The target is a MarR family transcriptional regulator from Bacillota.

Target sequence: MDKTPQFNIEETFCEYLSKYYRGSNNPASSKTLEAVFHVKGSEIRRIVNSLRSKGEPICSDYDGYFYADNQHEINATIAQLTSRIQKIAKARDGLVNRTGKDD

Starting nanobody sequence: EVQLVESGGGVVQPGGSLRLSCAASGFSVDDAFMYWYRQAAGIERELIASISLRGRTRYVDSVKGRFTISRDNSENTMYLQMNSLRAEDTGLYYCAANVFSGGRDRGGGAYSYWGQGTLVTVSS

Folding the sequences together gives this model.
């Protein structure tokens, strides 16, 4: 019997963090999650982005991912995402402004 | 080590009820996603119900409203209550688990385990 039981990986991932990795003092590293779920880090990032888009409080910091215990942790993750949005916008604006320089 | 043992299968008339049990050893049913599969003759094994770490239940459309998955931590056992049974429910019923034993203390991935199956026959 070699076949892995079928499951919803996003739901499984969310419940795994919710049960075992709660709060900023208890993160799961990307490498741990890759080993547990047999996926690459890019798939972990995809799963996290998908869960966040559905409103699940999946937080991250330097040490990894965790399920939020409080609103301050959620707010810190929101600030990180806002910062990334601003950096992306700056890069886009740099390309937009290039066309004026060639004139 | 880890074992899953199904019981409760048997012969029942259409419209009848049956409760299957999956006794777990070597891990806590709270530390696993657990599943019921069934296999009719000549068909691949199909997932029919699951219960998550937090106790969230899911069912395929063909059994929704008729089957109920549950677990009892004090007996370390998962159940499948099957009501309003139909001829197409005939098959070998397996329990399965993805075990996260020790949670974050394990260095490896989740492990998958299967029971041996219990036969359910729905006939007139």
């Amino acid at each position: 019997m070699d076949k892995t039981p079928q499951f919803n990986i996003e739901e499984t991932f969310c419940e795994y963090l919710s049960k075992y990795y709660r709060g900023s003092n208890n993160p799961a590293s990307s490498k741990t999650l890759e080993a547990v779920f047999h996926v690459k880090g890019s798939e972990i990032r995809r799963i996290v982005n998908s869960l966040r888009s559905k409103g699940e409080p999946i937080c991250s910091d330097y040490d990894g991912y965790f399920y939020a215990d409080n609103q301050h942790e959620i707010n810190a993750t929101i600030a990180q995402l806002t910062s990334r949005i601003q950096k992306i916008a700056k890069a886009r604006d740099g390309l937009v402004n290039r066309t004026g320089k060639d004139d | 080590e880890v074992q899953l043992v199904e019981s409760g299968g048997g012969v029942v008339q259409p419209g009848g009820s049956l409760r299957l049990s999956c006794a777990a050893s070597g891990f806590s049913v709270d530390d696993a996603f657990m599943y019921w599969y069934r296999q009719a003759a000549g068909i691949e094994r199909e997932l029919i119900a699951s219960i998550s770490l937090r106790g969230r239940t899911r069912y395929v459309d063909s059994v929704k409203g008729r089957f109920t998955i549950s677990r009892d931590n004090s007996e370390n056992t998962m159940y499948l209550q099957m009501n309003s049974l139909r001829a197409e429910d005939t098959g070998l019923y397996y329990c399965a688990a993805n075990v996260f034993s020790g949670g974050r203390d394990r260095g490896g991935g989740a492990y998958s385990y299967w029971g041996q199956g219990t036969l359910v026959t729905v006939s007139s």

All structures and binding effects described here are computed predictions, not measurements.

## Position 100

What happens when the binder takes F to D at position 100, in CDR3? Computed binding goes down sharply. In the parent, F100 lies among the target's T12, Y16, Y20, V36 and F37, a largely hydrophobic patch. The mutant cannot be placed reliably on the target, so its contacts are unknown, but a small charged side chain is probably a poor substitute for a ring here. The starting design remains the parent.

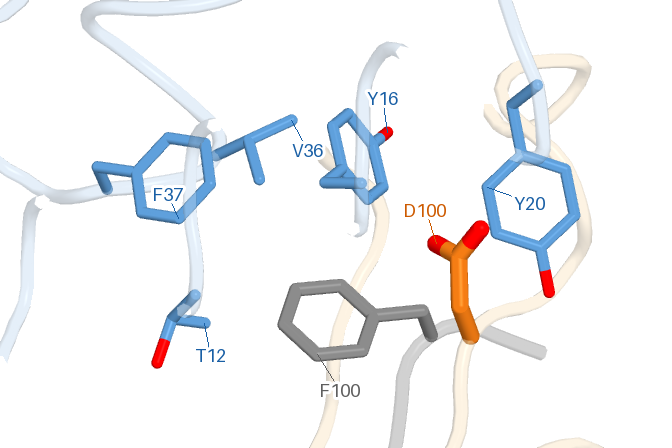
F to D at position 100, with the old side chain in gray, the new one in orange, and target residues T12, Y16, Y20, V36 and F37 in blue. The close-ups each come from a single predicted structure, whose polar contacts are dashed; the discussion ignores those that don't recur across predictions.

## Position 54

How does R to F at position 54, in CDR2, fare? It brings a predicted gain, and this mutant becomes the parent. The salt bridge to target E15 disappears, but F54 keeps the backbone hydrogen bond to that residue, still rests against E15 and S18, and now reaches K19. A ring lying along this helix may be worth more than the charge pair. Elsewhere, the backbones of binder F100, S101 and G103 gain hydrogen bonds to target Y20, Y16 and Y21, respectively.

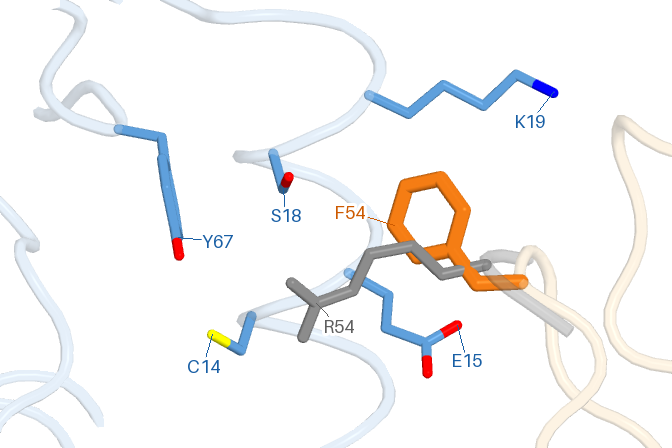
R to F at position 54, beside target residues E15, S18 and K19.

## Position 103

What does one extra methyl group do, with G to A at position 103? The predicted loss is large, and the swap is dropped. A103 keeps the backbone hydrogen bond to target Y21, but binder F100 loses its hold on target Y20, and binder S101 its bond to Y16. Despite some new contacts elsewhere, CDR3 seems to need a shape that glycine allows.

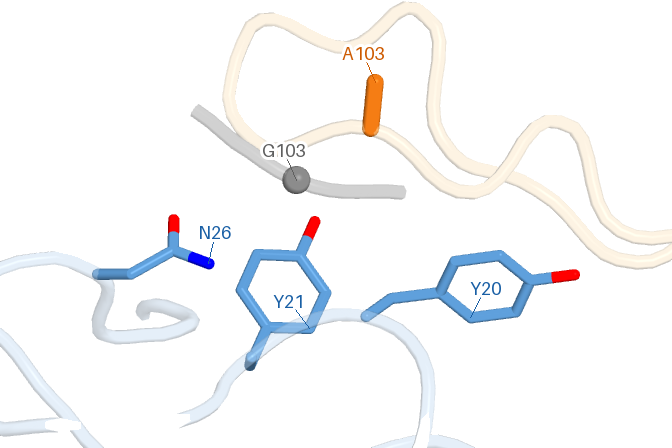
G to A at position 103, near target residues Y20, Y21 and N26.

## Positions 35 and 98

What comes of pairing Y to G at position 35 with N to L at position 98? Computed binding goes up, and both swaps are carried forward. Binder Y35 leans on target Q6 in the parent, whereas G35 has no lasting contact. Binder N98 only grazes Q6, whereas L98 settles against target T4 and F7. Leucine plausibly suits the F7 ring, and removing the tyrosine may make room, but neither swap can be credited alone.

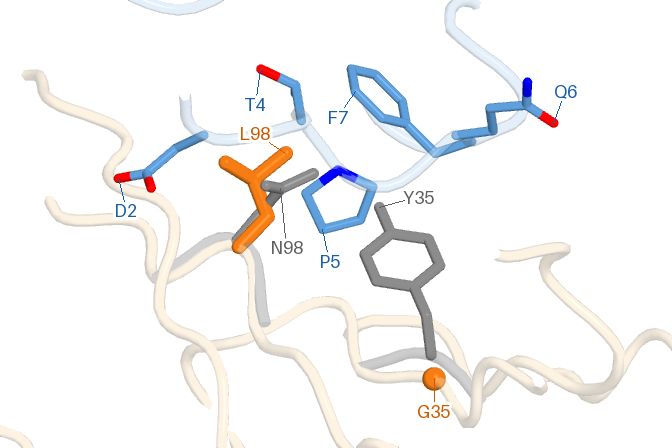
Y to G at position 35 and N to L at position 98, with target residues T4, P5, Q6 and F7.

## Position 102

How does CDR3 respond to G to F at position 102? The result is a predicted loss, so glycine stays. G102 skims the target's Y16, Y20 and Y21, and F102 makes firmer contact with Y20. However, binder L53 parts from target Y16, and binder F33 and L47 from Q6. The added bulk may disturb the wider fit.

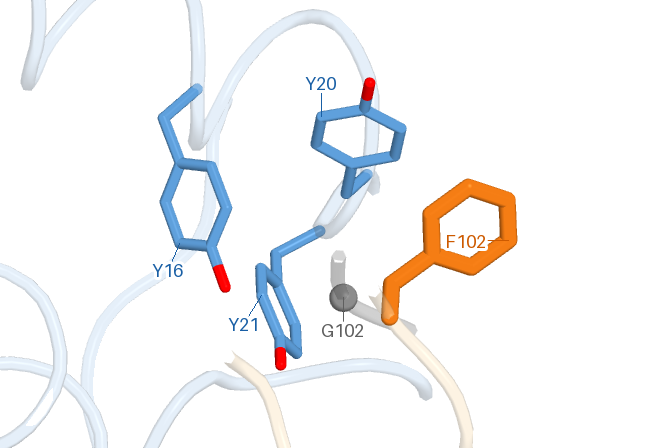
G to F at position 102, beside target residues Y16, Y20 and Y21.

## Positions 58 and 112

What follows from R to Q at position 58 together with S to P at position 112? Computed binding holds about level, and the parent is kept. Binder R58 forms a salt bridge with target E11, while Q58 only brushes N8 and E11. Position 112 stays at the fringe of target T4 and P5. The salt bridge looks dispensable, though the two swaps could offset each other.

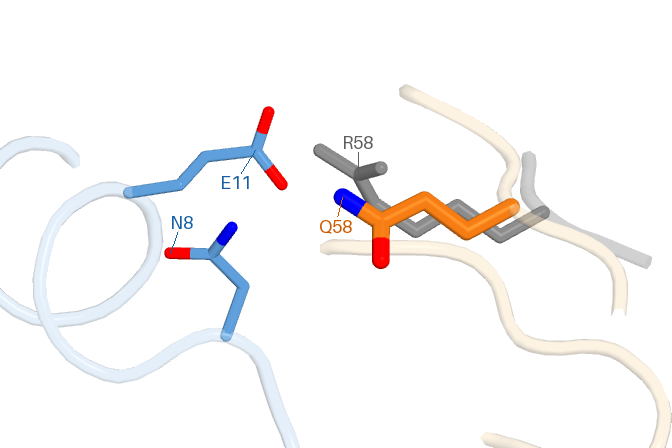
R to Q at position 58, near target residues N8 and E11.

## Position 108

What is the effect of G to E at position 108, in CDR3? Computed binding goes down a long way, and the mutant is set aside. The backbone of G108 hydrogen-bonds to target Y21, but E108 has no stable contact with the target. A side chain here probably keeps the loop from making that close approach.

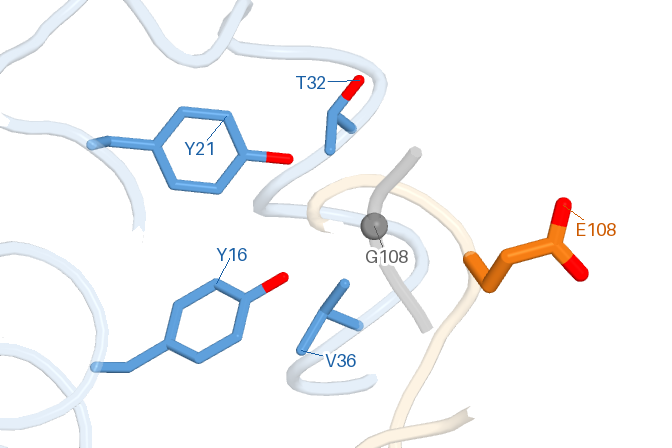
G to E at position 108, with target residues Y16, Y21, T32 and V36.

## Positions 30 and 56

What if two charges are removed, by D to S at position 30 and R to Q at position 56? Predicted binding is essentially unchanged, and neither swap is kept. Binder position 30 bonds to target K19 through its backbone, which serine also does. Binder R56 forms salt bridges with target E11 and E15, which Q56 scarcely reaches, suggesting that these charge pairs add little.

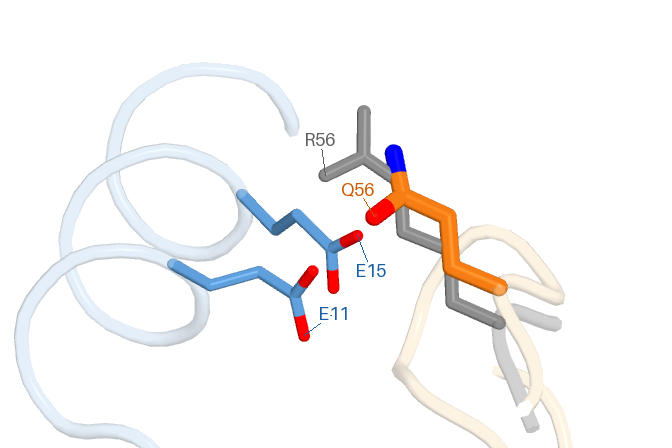
R to Q at position 56, beside target residues E11 and E15.

## Positions 52 and 108

How does S to N at position 52 combine with G to I at position 108? The pair gives a large predicted loss, and the parent stands. N52 preserves the hydrogen bond to target E15, though its neighbor L53 loses a backbone bond to that residue. I108 gives up the bond to target Y21. The earlier glutamate mutant makes position 108 a suspect, but the swap at 52 may share the blame.

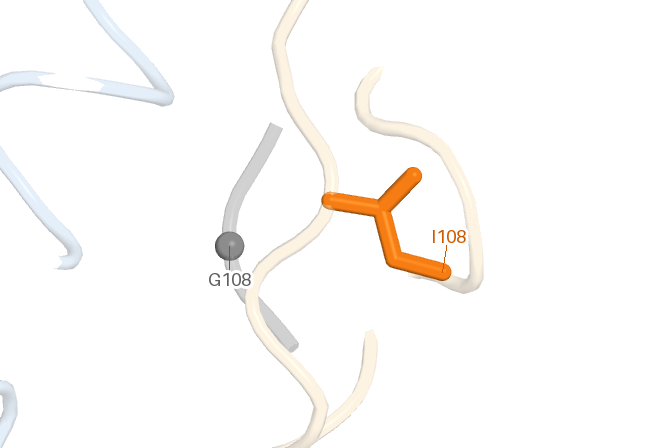
G to I at position 108, with the old binder laid onto the new pose and no target residue close enough to be drawn.

## Position 56

What does R to N at position 56 do by itself? Computed binding hardly moves, so arginine stays. The salt bridges to target E11 and E15 give way to a hydrogen bond with E15, while contacts elsewhere are both gained and lost. As with glutamine, a neutral polar side chain appears sufficient.

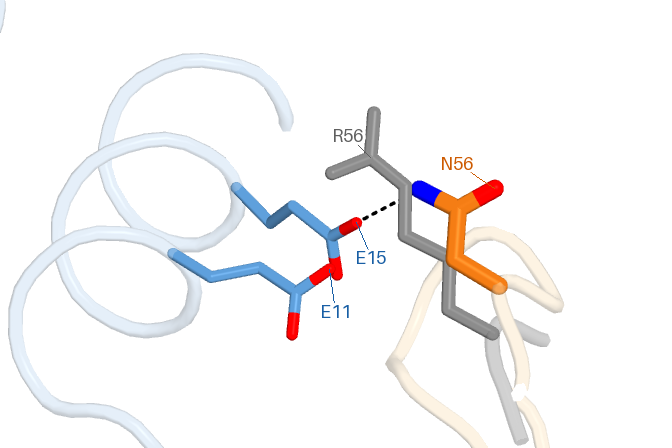
R to N at position 56, with target residues E11 and E15.

## Position 53

Where does L to S at position 53 lead? It leads to a predicted loss and is not kept. Binder L53 nestles against target E15 and Y16. S53 retains the backbone bond to E15 and adds a side-chain hydrogen bond to it, but loses the packing. Nonpolar bulk seems more useful on this part of the helix than another polar contact.

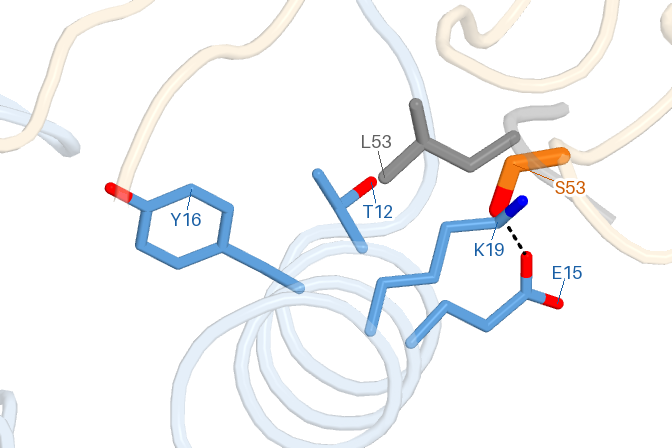
L to S at position 53, near target residues T12, E15, Y16 and K19.

## Positions 102 and 112

What about G to M at position 102 with S to R at position 112? Computed binding goes down steeply, and both swaps are discarded. Each position makes only light contact in the parent. Now M102 presses on target Y20, and R112 forms a salt bridge with target D2 and a hydrogen bond with Q6. Yet the binder shifts on the target, and its framework residues Y37 and L47 lose their contacts with Q6. The new interactions may come at the expense of the overall fit, and either swap could be responsible.

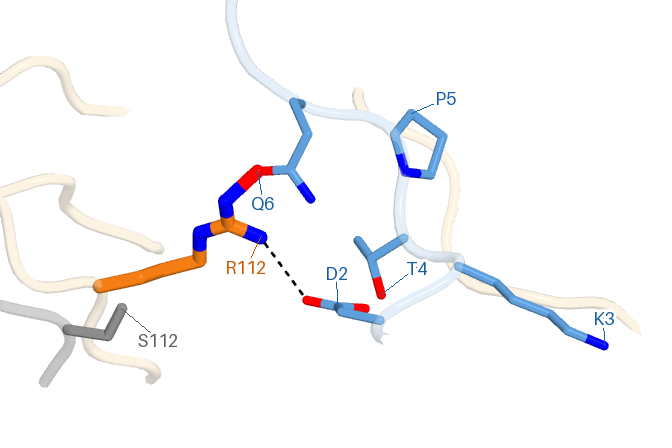
S to R at position 112, beside target residues D2, K3, T4, P5 and Q6.

## Position 33

How does F to V at position 33, in CDR1, turn out? Computed binding goes up, making this mutant the parent. F33 lies against target P5, Q6 and F7, whereas V33 sits against F7 and T12. Binder L47 also moves from target Q6 to F7, and binder R58 meets N8. The smaller hydrophobic side chain may let target F7 seat more comfortably.

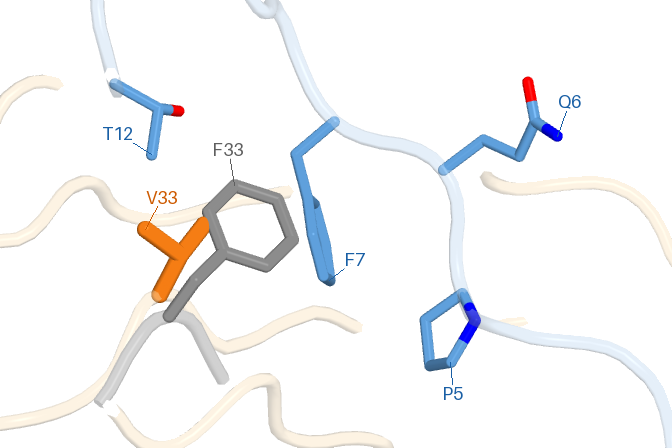
F to V at position 33, with target residues P5, Q6, F7 and T12.

## Position 108 with leucine

What does G to L at position 108 do in this parent? It produces a predicted loss, and glycine is retained. The backbone bond to target Y21 disappears, as do those from binder S101 to target Y16 and from binder R104 to target N26. Charged and nonpolar replacements all lose the Y21 bond, which points to a problem of space or backbone shape.

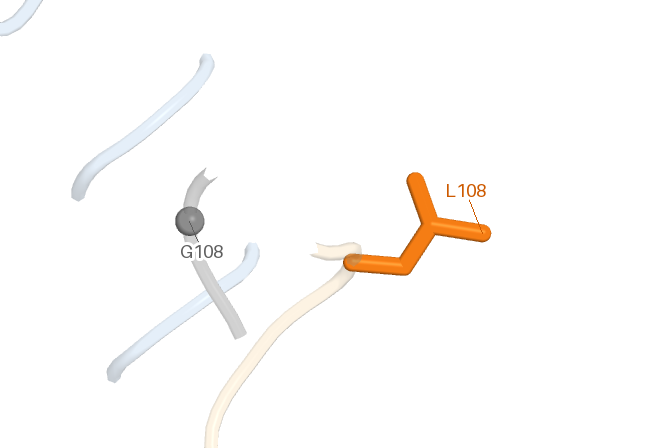
G to L at position 108, with the old binder overlaid on the new pose and no target residue near enough to be drawn.

## Position 100 with tryptophan

How does a larger ring compare, with F to W at position 100? The mutant shows a large predicted loss, so phenylalanine stays. W100 still touches target T12, Y16 and F37, but loses V36 and both the packing and the backbone bond with Y20. Binder D31 also loses its bond to Y20, and new contacts from binder A110 and Y111 do not compensate. The patch appears to select for size and shape as well as hydrophobicity.

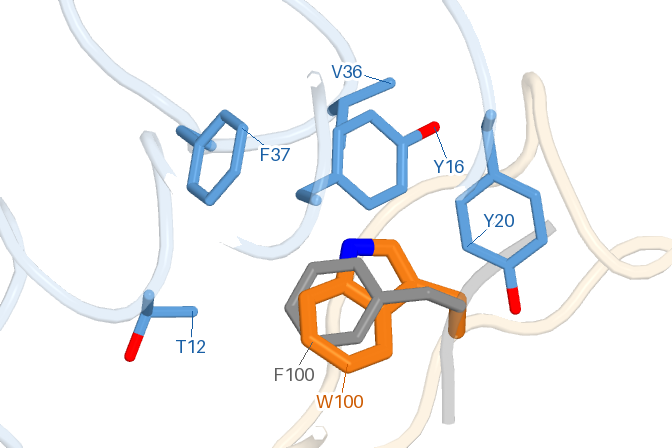
F to W at position 100, among target residues T12, Y16, Y20, V36 and F37.

## Positions 104 and 112

What results from R to K at position 104 plus S to A at position 112? There is no clear predicted gain or loss, and the parent is unchanged. K104 keeps the backbone bond to target N26 but lacks arginine's bond to the backbone of N25. A112 contacts target P5, as serine does, and adds T4. These modest differences may be unimportant or may cancel.

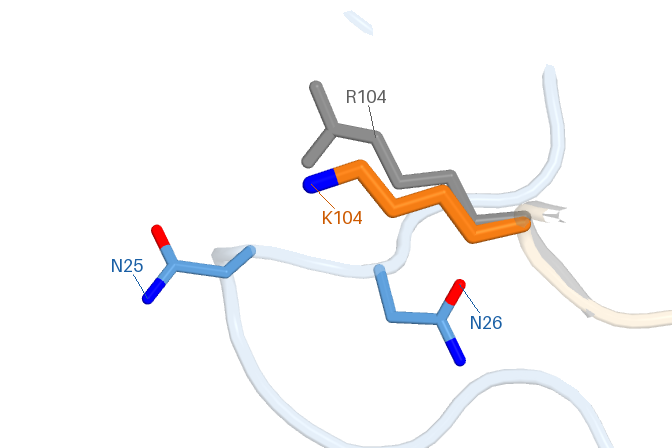
R to K at position 104, near target residues N25 and N26.

## Position 30

What does lengthening an acidic side chain do, with D to E at position 30? Computed binding stays about the same, and the swap is not adopted. Both residues hydrogen-bond to target K19 through the backbone, which probably explains why the side chain matters little.

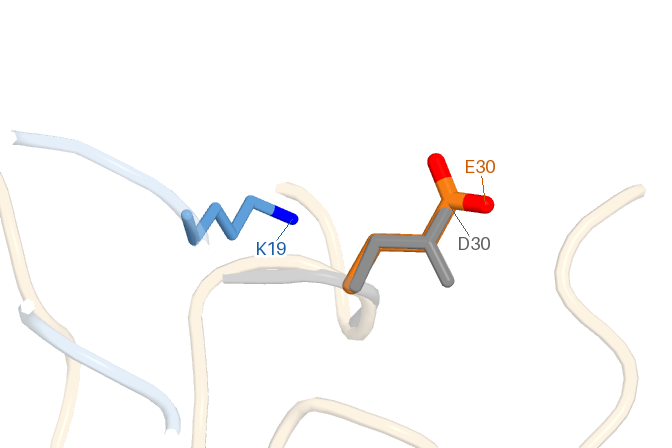
D to E at position 30, beside target residue K19.

## What the predictions favor

The best design carries F to V at position 33, Y to G at position 35, R to F at position 54 and N to L at position 98. It shows a large predicted gain over the start, and its interface is modelled with confidence.

Its sequence is: EVQLVESGGGVVQPGGSLRLSCAASGFSVDDAVMGWYRQAAGIERELIASISLFGRTRYVDSVKGRFTISRDNSENTMYLQMNSLRAEDTGLYYCAALVFSGGRDRGGGAYSYWGQGTLVTVSS

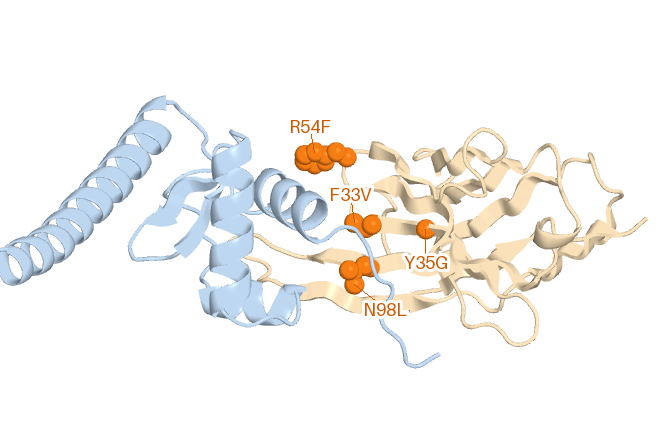
The whole complex, with the target in pale blue, the binder in pale orange, and side chains that differ from the start as orange spheres.

The predictions favor well-fitted hydrophobic side chains in three places. Binder F100 suits the target patch of T12, Y16, Y20, V36 and F37, where neither aspartate nor tryptophan can stand in. Binder L53 and F54 cover the target helix around E15 while bonding to that residue through their backbones. Binder V33 and L98 join L47 around target F7, although L98 is only ever tried alongside G35.

Around these sites, binder D31 pairs with target K19 and Y20, and binder Y37 and W114 hold the target's N-terminal loop, though no swap tests these three. Binder positions 30, 56, 58 and 104 accept the polar replacements tried with little predicted change, so the salt bridges to target E11 and E15 look less important than the packing.

The predictions also favor keeping glycine at binder positions 102, 103 and 108, probably so that the CDR3 backbone can lie close to target Y16, Y20 and Y21. They argue against adding side chains there, against trading the leucine at 53 for a small polar residue, and against new contacts that come with a shift of the whole binder.